# A nanobody against a four-helix bundle, mutation by mutation

The surface we are looking at is a stretch of helices on a four-helix bundle protein from a Marinimicrobia bacterium. It mixes hydrophobic side chains with acidic ones, and the binder that covers it is a nanobody. Nothing here has been tested at the bench: all structures and effects on binding are predictions.

Here is the target: MASFKELEVFKLSVQYVKSIYQITKSYPKEEKYGLISQLRDAAIGIPPCIAESTGRRTANDRKHFIDIALASLYETHSQLIVSEALEYIAKERLNNAEPFIEKLKAKLIAYQNSIKDRPSST

And here is our starting nanobody: QVQLVESGGGLVQAGGSLRLSCAASGILFSRYILAWYRQDPGKQRALVARIFKMGETYYDDSVKGRFTISRDNAKNTVHLQMNSLKPEDTAVYYCNALRPSTMQSYWGQGTQVTVSS

Predicted structure:
């Protein structure tokens, strides 16, 4: 069985979830079911999509799950930009987060580009 | 009890159009990535089109320029506008909703599309 836990991209995605939870702790309570919920939900979706891609047989299925992970990362990035515009986080905090976002995006793209068909019995 | 119900399928001449609709109860589509799949006899379901929560879309190469997926979160619906239909578009079409955070996936019962030459 493929060990997604050893993938650098998976480890980075978990670190990103941790960062999103830390960032959103300071958001106003009225955002509990708004930006807080939406940011955390999108971020939490990234690691399982990576894991799912390692378990799928065909390259197309595997790549589609990485597309979903990338879209979720994009969603969190756009919502962090909105968070800064609403003054929930400082510009400096957004600027400090963006290099990690770009690194995770690049690792997801690189992983997706490496995907091949998997034998059905593995 | 989550239900997705497709409608709008039927028989149409080649070159014609159909608009598929899928309505949900028990979930809010705004939280889901939505898709249309097709199933040919004897084959596994294949992705036709997907629309992400932020509105970005994906289309299988065989339908690009002919099909348009759209969502209406206020009405809790997703649609597939199918133009310039070909006999090879004949299949059962399924709507799908996926929430990546839980990996929960829901499917409709399917709607038959038949394109006569």

Numbering runs sequentially along each chain, without any antibody scheme. At the outset, the nanobody's CDR2 loop lies across the target's Asp67, Ile68, Ala71 and Glu75, and its CDR3 reaches from the target's Asp41 to Glu52. CDR1 meets the target's Ser37 and Ile68, and a framework leucine rests on the target's His64.

A script chooses the mutations, always in the binder. Each design is built from the best one so far, the current lead, and compared with it.

## 1. Positions 52 and 98

Per the model, Phe52→Tyr/Leu98→Phe probably enhances recognition of the target. In CDR3, Leu98 only grazes the target's Ile68, whereas phenylalanine lies against both Ile68 and Phe65. In CDR2, the tyrosine keeps the old ring's contacts with the target's Ile68 and Ala71 but lets go of Asp67. Fuller coverage of this hydrophobic patch is a plausible explanation, though we cannot divide the credit. We carry both mutations forward in the current lead.

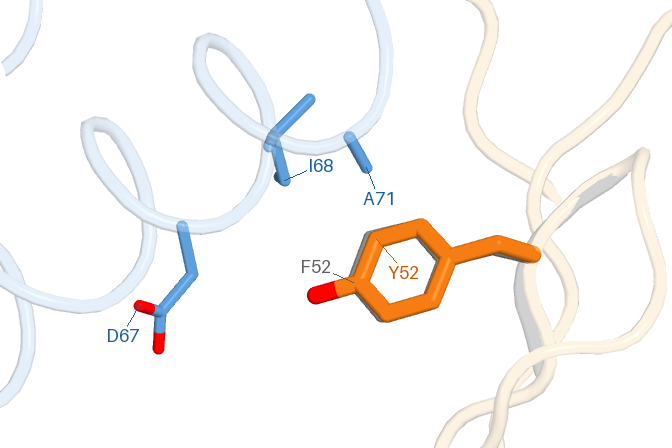
Phe52→Tyr beside the target's Asp67, Ile68 and Ala71, with the old side chain in gray, the new one in orange and target residues in blue. Only one of the repeated predictions is pictured each time, with dashes for its possible hydrogen bonds; only those that persist from model to model count as bonds in the text.

## 2. Positions 54 and 98

We build Met54→Asn/Phe98→Met from the current lead, and it is predicted to be much the weaker binder. Before the change, Met54 in CDR2 leans on the target's Glu75, and Phe98 covers the target's Phe65 and Ile68. Afterward, the model cannot place the nanobody reliably. We have swapped a long nonpolar side chain for a short amide and a flat ring for a flexible chain, and either could cost packing.

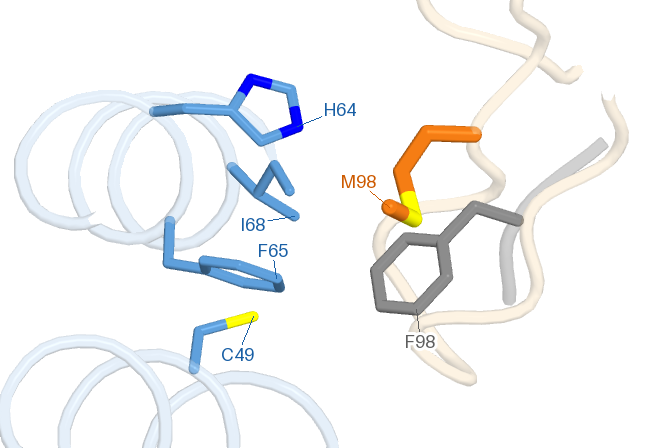
Phe98→Met with the target's Cys49, His64, Phe65 and Ile68.

## 3. Position 103

Met103→His likely disfavors complex formation, according to the prediction. This CDR3 methionine rests on the target's Pro48 and Glu52. Histidine keeps those contacts and adds a hydrogen bond to Glu52, so the contacts alone do not explain the decline. Perhaps the bond fails to repay the cost of taking polar groups out of water.

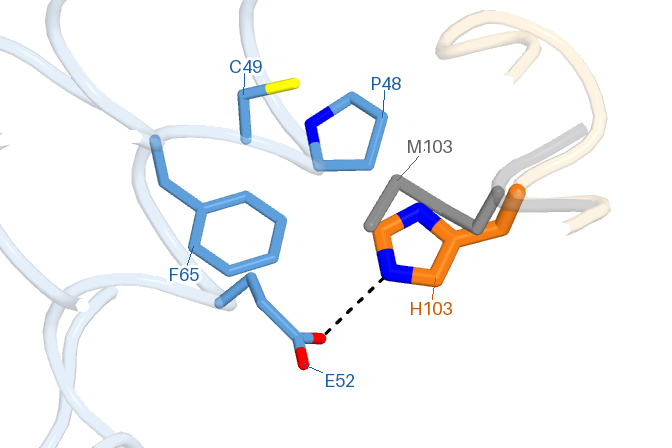
Met103→His with the target's Pro48, Cys49, Glu52 and Phe65.

## 4. Position 52

If Tyr52→Trp is introduced, binding is expected to weaken sharply. Tyrosine sits on the target's Ile68 and Ala71. Tryptophan keeps Ala71 and picks up Asp67, but loses Ile68. Phenylalanine and tyrosine both reach that isoleucine, so I infer that a six-membered ring fits here, while the larger indole settles away from a useful hydrophobic partner.

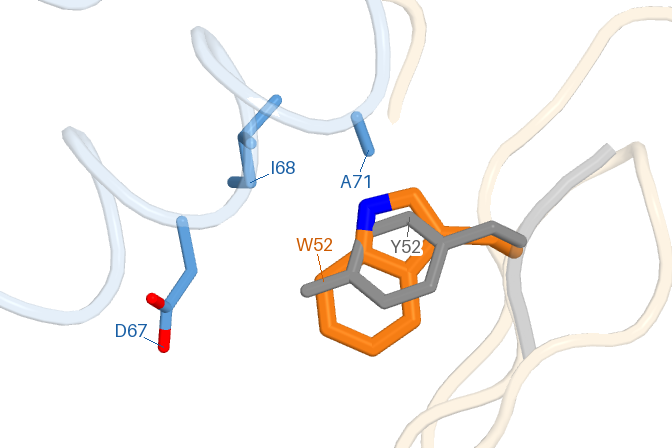
Tyr52→Trp with the target's Asp67, Ile68 and Ala71.

## 5. Positions 53 and 101

In the model, Lys53→Tyr/Ser101→His renders the nanobody far less sticky toward the target. Lys53 in CDR2 forms salt bridges with the target's Asp41 and Glu75. Ser101 in CDR3 hydrogen-bonds to that same aspartate and nestles against it and the target's Ile44. The variant has no convincing docked arrangement. Losing the positive charge could be responsible, as could crowding a ring into the serine's place.

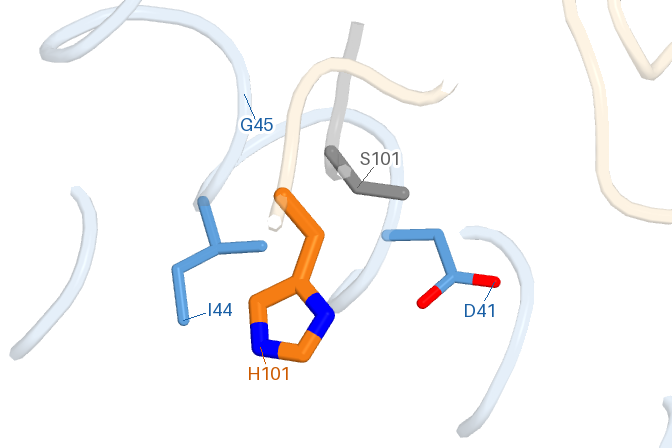
Ser101→His with the target's Asp41, Ile44 and Gly45.

## 6. Position 100

Should Pro100→Leu be adopted, we expect the target to be held much more weakly. This CDR3 proline fits against the target's Gly45, Cys49 and Ile68, and with leucine the predicted complex becomes uncertain. Glycine has no side chain, so a compact partner can come very close to the helix there. Proline probably supplies that close fit while also stiffening its own loop.

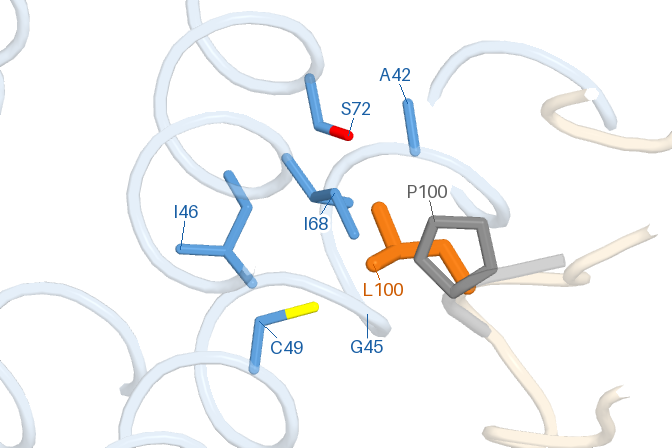
Pro100→Leu with the target's Ala42, Gly45, Ile46, Cys49, Ile68 and Ser72.

## 7. Position 33

Per the model, Ile33→Pro probably impairs recognition severely. Ile33 in CDR1 meets the target's Ile68, one branched hydrocarbon against another. With proline, no dependable binding position emerges. Proline has less reach, restricts the backbone and lacks an amide hydrogen, so it may disturb the local fold as well as the contact.

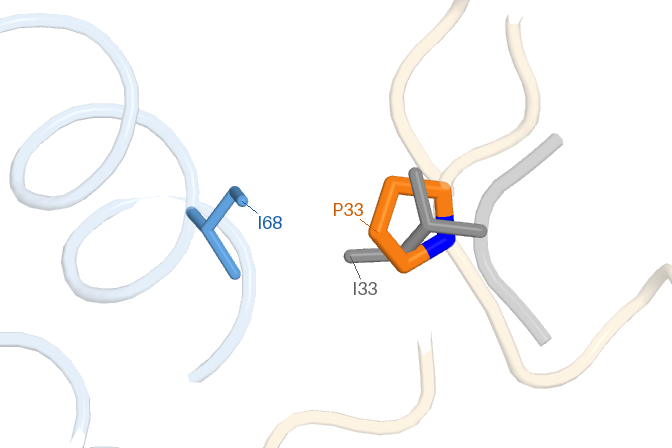
Ile33→Pro with the target's Ile68.

## 8. Position 98

The Phe98→Trp variant, made from the current lead, is predicted to be by far the weaker binder. Phenylalanine lies on the target's Phe65 and Ile68; with tryptophan, the model is unsure where the nanobody sits. Since the complex accommodates the smaller leucine of our starting design, the likely problem is too much bulk.

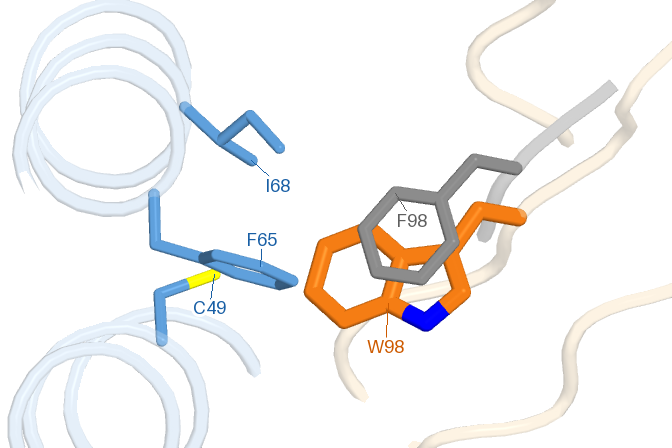
Phe98→Trp with the target's Cys49, Phe65 and Ile68.

## 9. Position 53

Lys53→Arg likely favors formation of the modelled complex. Like lysine, arginine forms salt bridges with the target's Asp41 and Glu75. It also hydrogen-bonds to the target's Ser72 and lies against Glu75. Its broad guanidinium group can donate hydrogen bonds in several directions, which seems well suited to this cluster of oxygen atoms. Arg53 joins Tyr52 and Phe98 in the current lead.

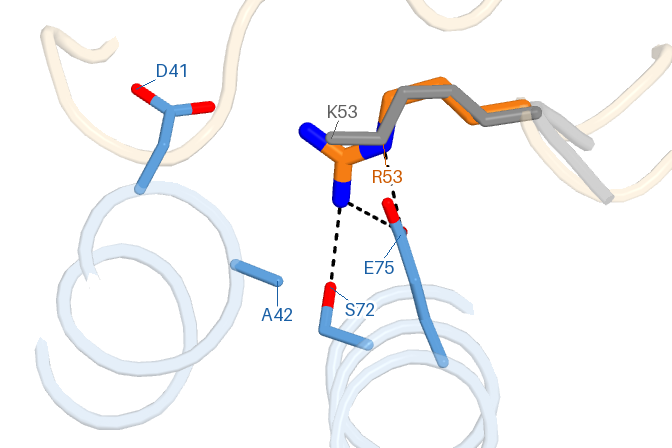
Lys53→Arg with the target's Asp41, Ala42, Ser72 and Glu75.

## 10. Positions 50 and 54

If we introduce Arg50→Leu/Met54→Asn, predicted binding falls steeply. In CDR2, Arg50 rests on the target's Ile68 and Met54 on its Glu75. The leucine merely brushes the target's Ala71, and the asparagine its Ser78.

The whole nanobody also shifts. Its Tyr37 now lies against the target's His64 and hydrogen-bonds to His64 and Asp67. But its Ile33 and Tyr52 both leave Ile68, and its Leu47 leaves His64. The new polar contacts apparently do not make up for the lost packing.

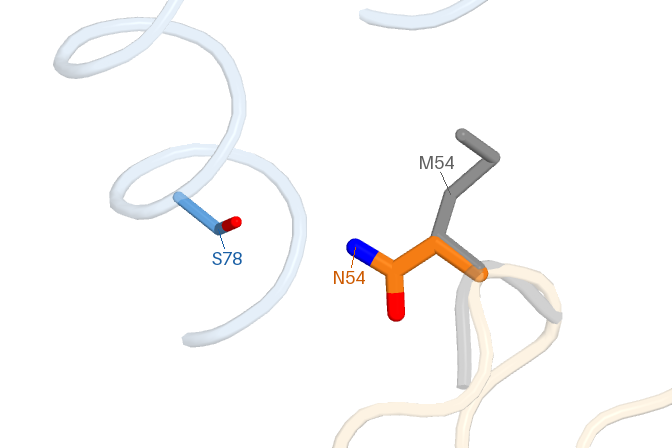
Met54→Asn near the target's Ser78, with the old binder laid onto the new pose.

## 11. Positions 31 and 99

In the model, Arg31→Thr/Arg99→Tyr makes the nanobody much less sticky toward the target. In the current lead, Arg31 of CDR1 lies against the target's Gln38, and Arg99 of CDR3 forms a salt bridge with the target's Asp41. The variant cannot be docked with any assurance. Neither replacement is charged, and I suspect the loss of a partner for Asp41, though this design cannot separate the mutations.

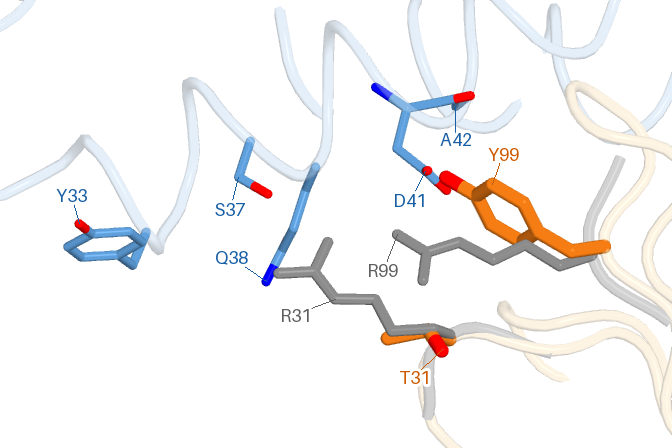
Arg31→Thr/Arg99→Tyr laid onto the earlier design's pose, with the target's Tyr33, Ser37, Gln38, Asp41 and Ala42.

## 12. Position 50

Should Arg50→Ile be adopted, the target is predicted to be held about equally tightly. The arginine's contact with the target's Ile68 gives way to a glancing touch on His64, and the binder's Leu47 loses its own contact with that histidine. So neither these contacts nor the charge at position 50 appears essential. With no clear gain, the current lead keeps its arginine.

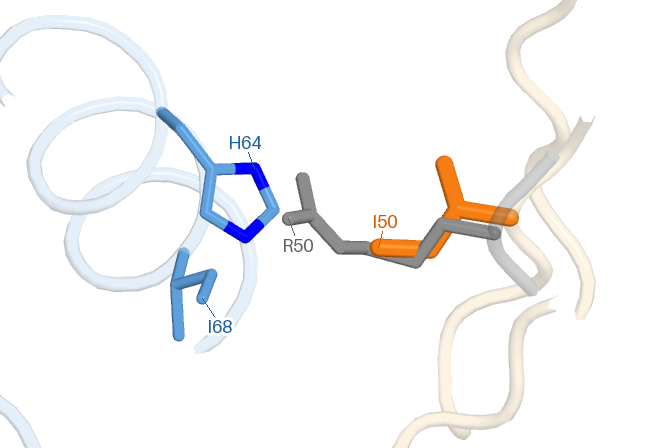
Arg50→Ile with the target's His64 and Ile68.

## 13. Positions 53 and 58

Per the model, Arg53→Pro/Tyr58→Phe probably does serious harm to recognition. Arg53 engages the target's Asp41, Ser72 and Glu75, while Tyr58, also in CDR2, rests on the target's His64. The variant's placement is unreliable. Proline can reproduce none of the arginine's polar bonding and may bend the loop, making it the likelier cause. The missing hydroxyl at position 58 is not tested separately.

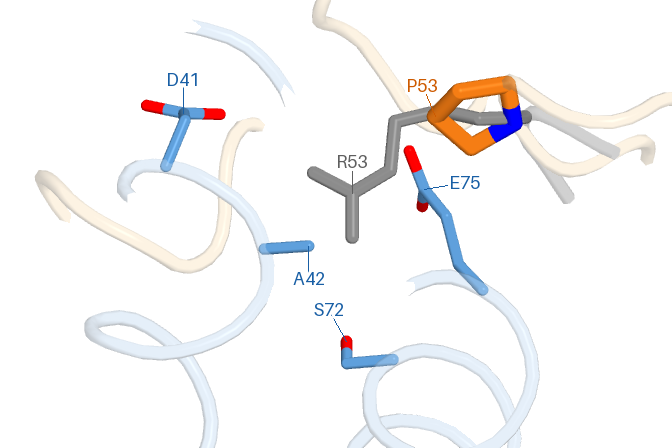
Arg53→Pro with the target's Asp41, Ala42, Ser72 and Glu75.

## 14. Positions 31 and 33

Built from the current lead, Arg31→Gln/Ile33→Pro is predicted to be a far weaker binder. These CDR1 residues normally meet the target's Gln38 and Ile68, respectively, and without them the model finds no trustworthy complex. We have already seen this with Ile33→Pro alone. The proline could therefore account for everything, and we learn little about glutamine at position 31.

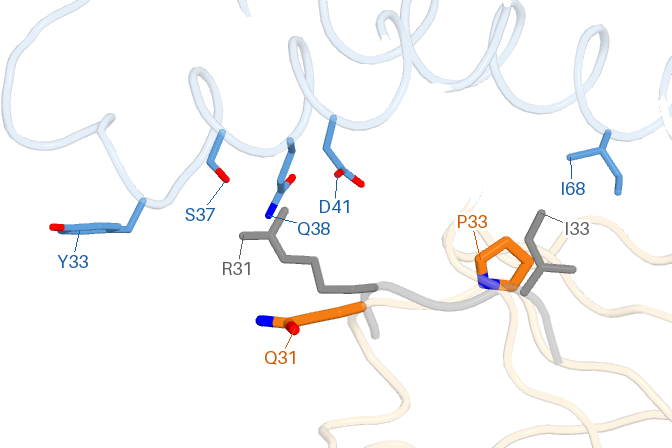
Arg31→Gln/Ile33→Pro with the target's Tyr33, Ser37, Gln38, Asp41 and Ile68.

## 15. Position 99

Arg99→Ser likely disfavors complex formation in the model. The salt bridge to the target's Asp41 disappears, and the short, neutral serine finds no lasting partner. Notice that other binder residues loosen too: Arg53 stops packing against the target's Glu75, and Ser101 against its Ile44. This suggests that Arg99 helps seat the surrounding interface.

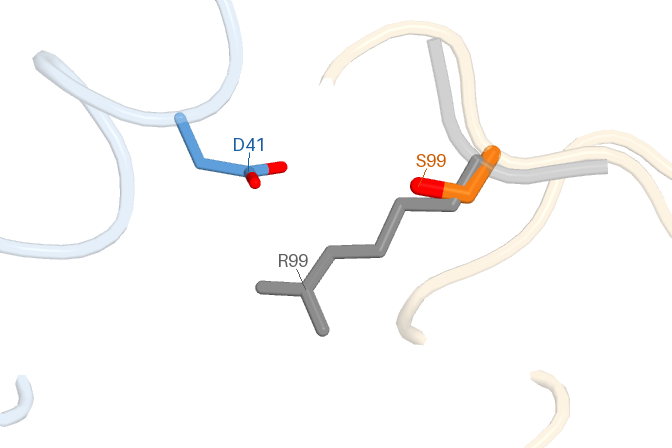
Arg99→Ser with the target's Asp41.

## 16. Positions 53 and 100

If Arg53→Phe/Pro100→Val is introduced, binding is expected to weaken greatly, and the model cannot settle on a complex. Phenylalanine offers no charge or hydrogen bond to the target's Asp41, Ser72 and Glu75, which the arginine engages. Valine is close to proline in size, but lacks the ring that fits against the target's Gly45, Cys49 and Ile68. Either change might be enough.

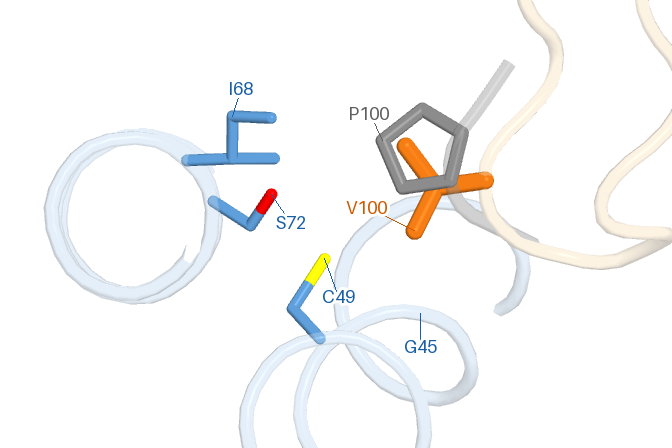
Pro100→Val with the target's Gly45, Cys49, Ile68 and Ser72.

## 17. Positions 52 and 100

In the prediction, Tyr52→Ile/Pro100→Gly leaves the nanobody far less sticky toward the target. Where tyrosine covers the target's Ile68 and Ala71, isoleucine only skims Ala71. Where proline meets the target's Gly45, Cys49 and Ile68, glycine scarcely reaches Gly45. The nanobody moves, and its Arg53 loses the hydrogen bond to the target's Ser72. Both mutations withdraw from Ile68, and glycine probably slackens CDR3 as well.

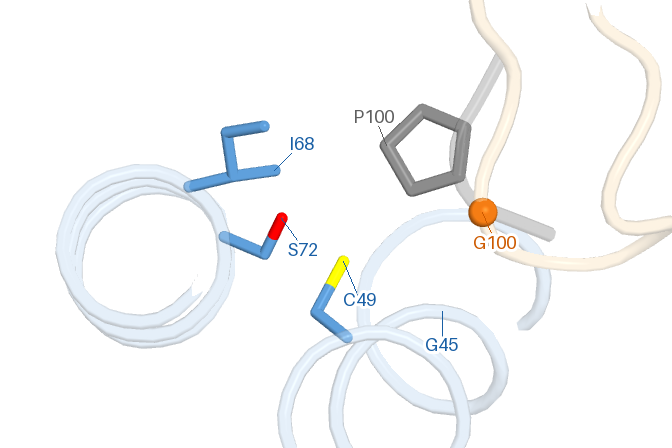
Pro100→Gly with the target's Gly45, Cys49, Ile68 and Ser72.

## 18. Positions 50 and 54

Should Arg50→Lys/Met54→Leu be adopted, the model expects the target to be held much more weakly. Lysine turns the arginine's packing on the target's Ile68 into light contact with Ile68 and His64, and the binder's Leu47 comes off His64. Leucine, like methionine, rests on the target's Glu75.

These contacts do not explain so large a drop, because Arg50→Ile has similar losses with little effect. That casts suspicion on replacing Met54, although lysine may carry a penalty of its own.

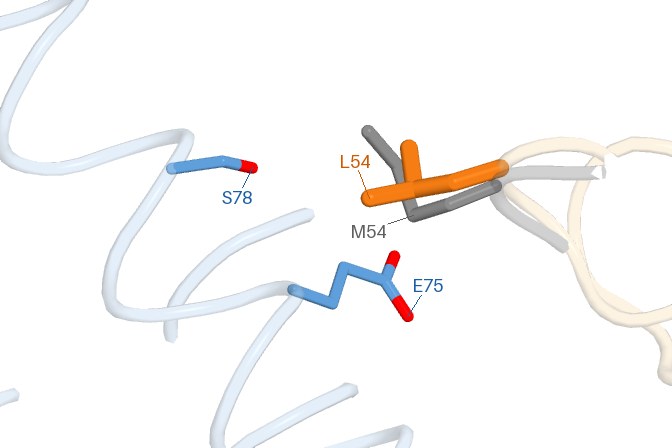
Met54→Leu with the target's Glu75 and Ser78.

## 19. Positions 53 and 99

Per the model, Arg53→Lys/Arg99→Asn probably impairs recognition substantially. Lysine keeps the salt bridge to the target's Glu75 but loses Asp41 and Ser72. Asparagine, in place of the other arginine paired with Asp41, makes no persistent contact. The binder's Ser101 also loses its hydrogen bond to Asp41 and its contact with Ile44, and its Pro100 leaves the target's Gly45.

Lysine at position 53 does reach Asp41 when Arg99 is present, so I infer that the residues around this aspartate support one another.

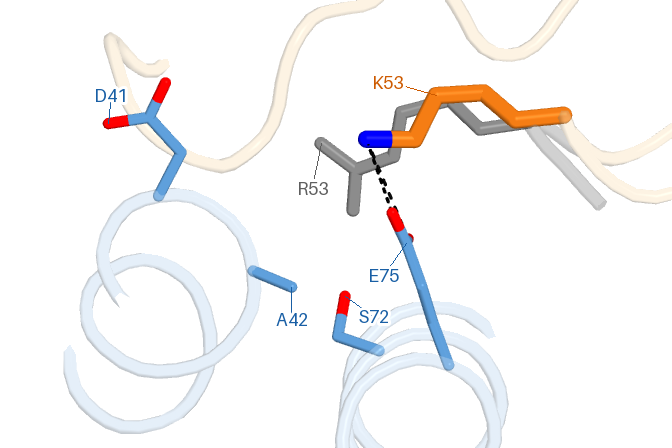
Arg53→Lys with the target's Asp41, Ala42, Ser72 and Glu75.

## What this target wants from a binder

The best design overall is design 9, carrying Phe52→Tyr/Lys53→Arg/Leu98→Phe. It is predicted to bind far better than our starting nanobody, and its interface is modelled with confidence.

Here is its sequence: QVQLVESGGGLVQAGGSLRLSCAASGILFSRYILAWYRQDPGKQRALVARIYRMGETYYDDSVKGRFTISRDNAKNTVHLQMNSLKPEDTAVYYCNAFRPSTMQSYWGQGTQVTVSS

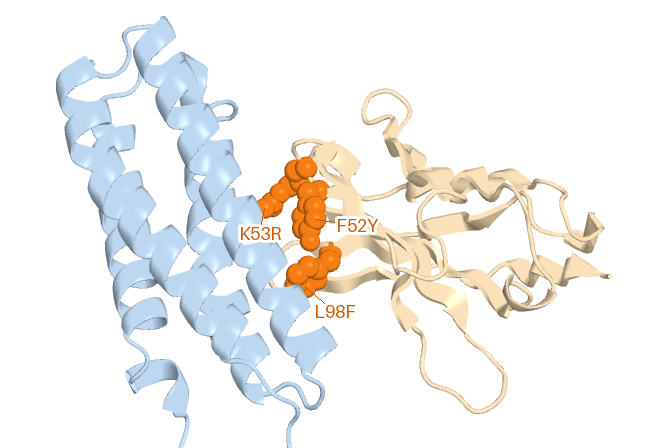
The whole final complex, with the target in pale blue, the binder in pale orange and the side chains that differ from the start as orange spheres.

The predictions favor a close hydrophobic fit around the target's Ile68 and neighboring Phe65, Ala71 and Gly45. On the binder, that means a branched hydrocarbon at Ile33, six-membered aromatic rings at Tyr52 and Phe98, and a compact, rigid Pro100.

They also favor positive charge facing the target's Asp41 and Glu75. The binder's Arg53 spans these acids and reaches Ser72, while its Arg99 and small, hydrogen-bonding Ser101 converge on Asp41.

Elsewhere on the binder, methionine is preferred to histidine at position 103. Met54 seems worth keeping, although it is only ever changed alongside another residue. Position 50 accepts isoleucine about as well as arginine.

The predictions argue against tryptophan at binder positions 52 and 98, proline at 33, replacing Pro100, and removing the charges that face Asp41. In these models, an added hydrogen bond or a larger side chain is no guarantee of a gain; what they favor is preserving the hydrophobic fit and the charged network together.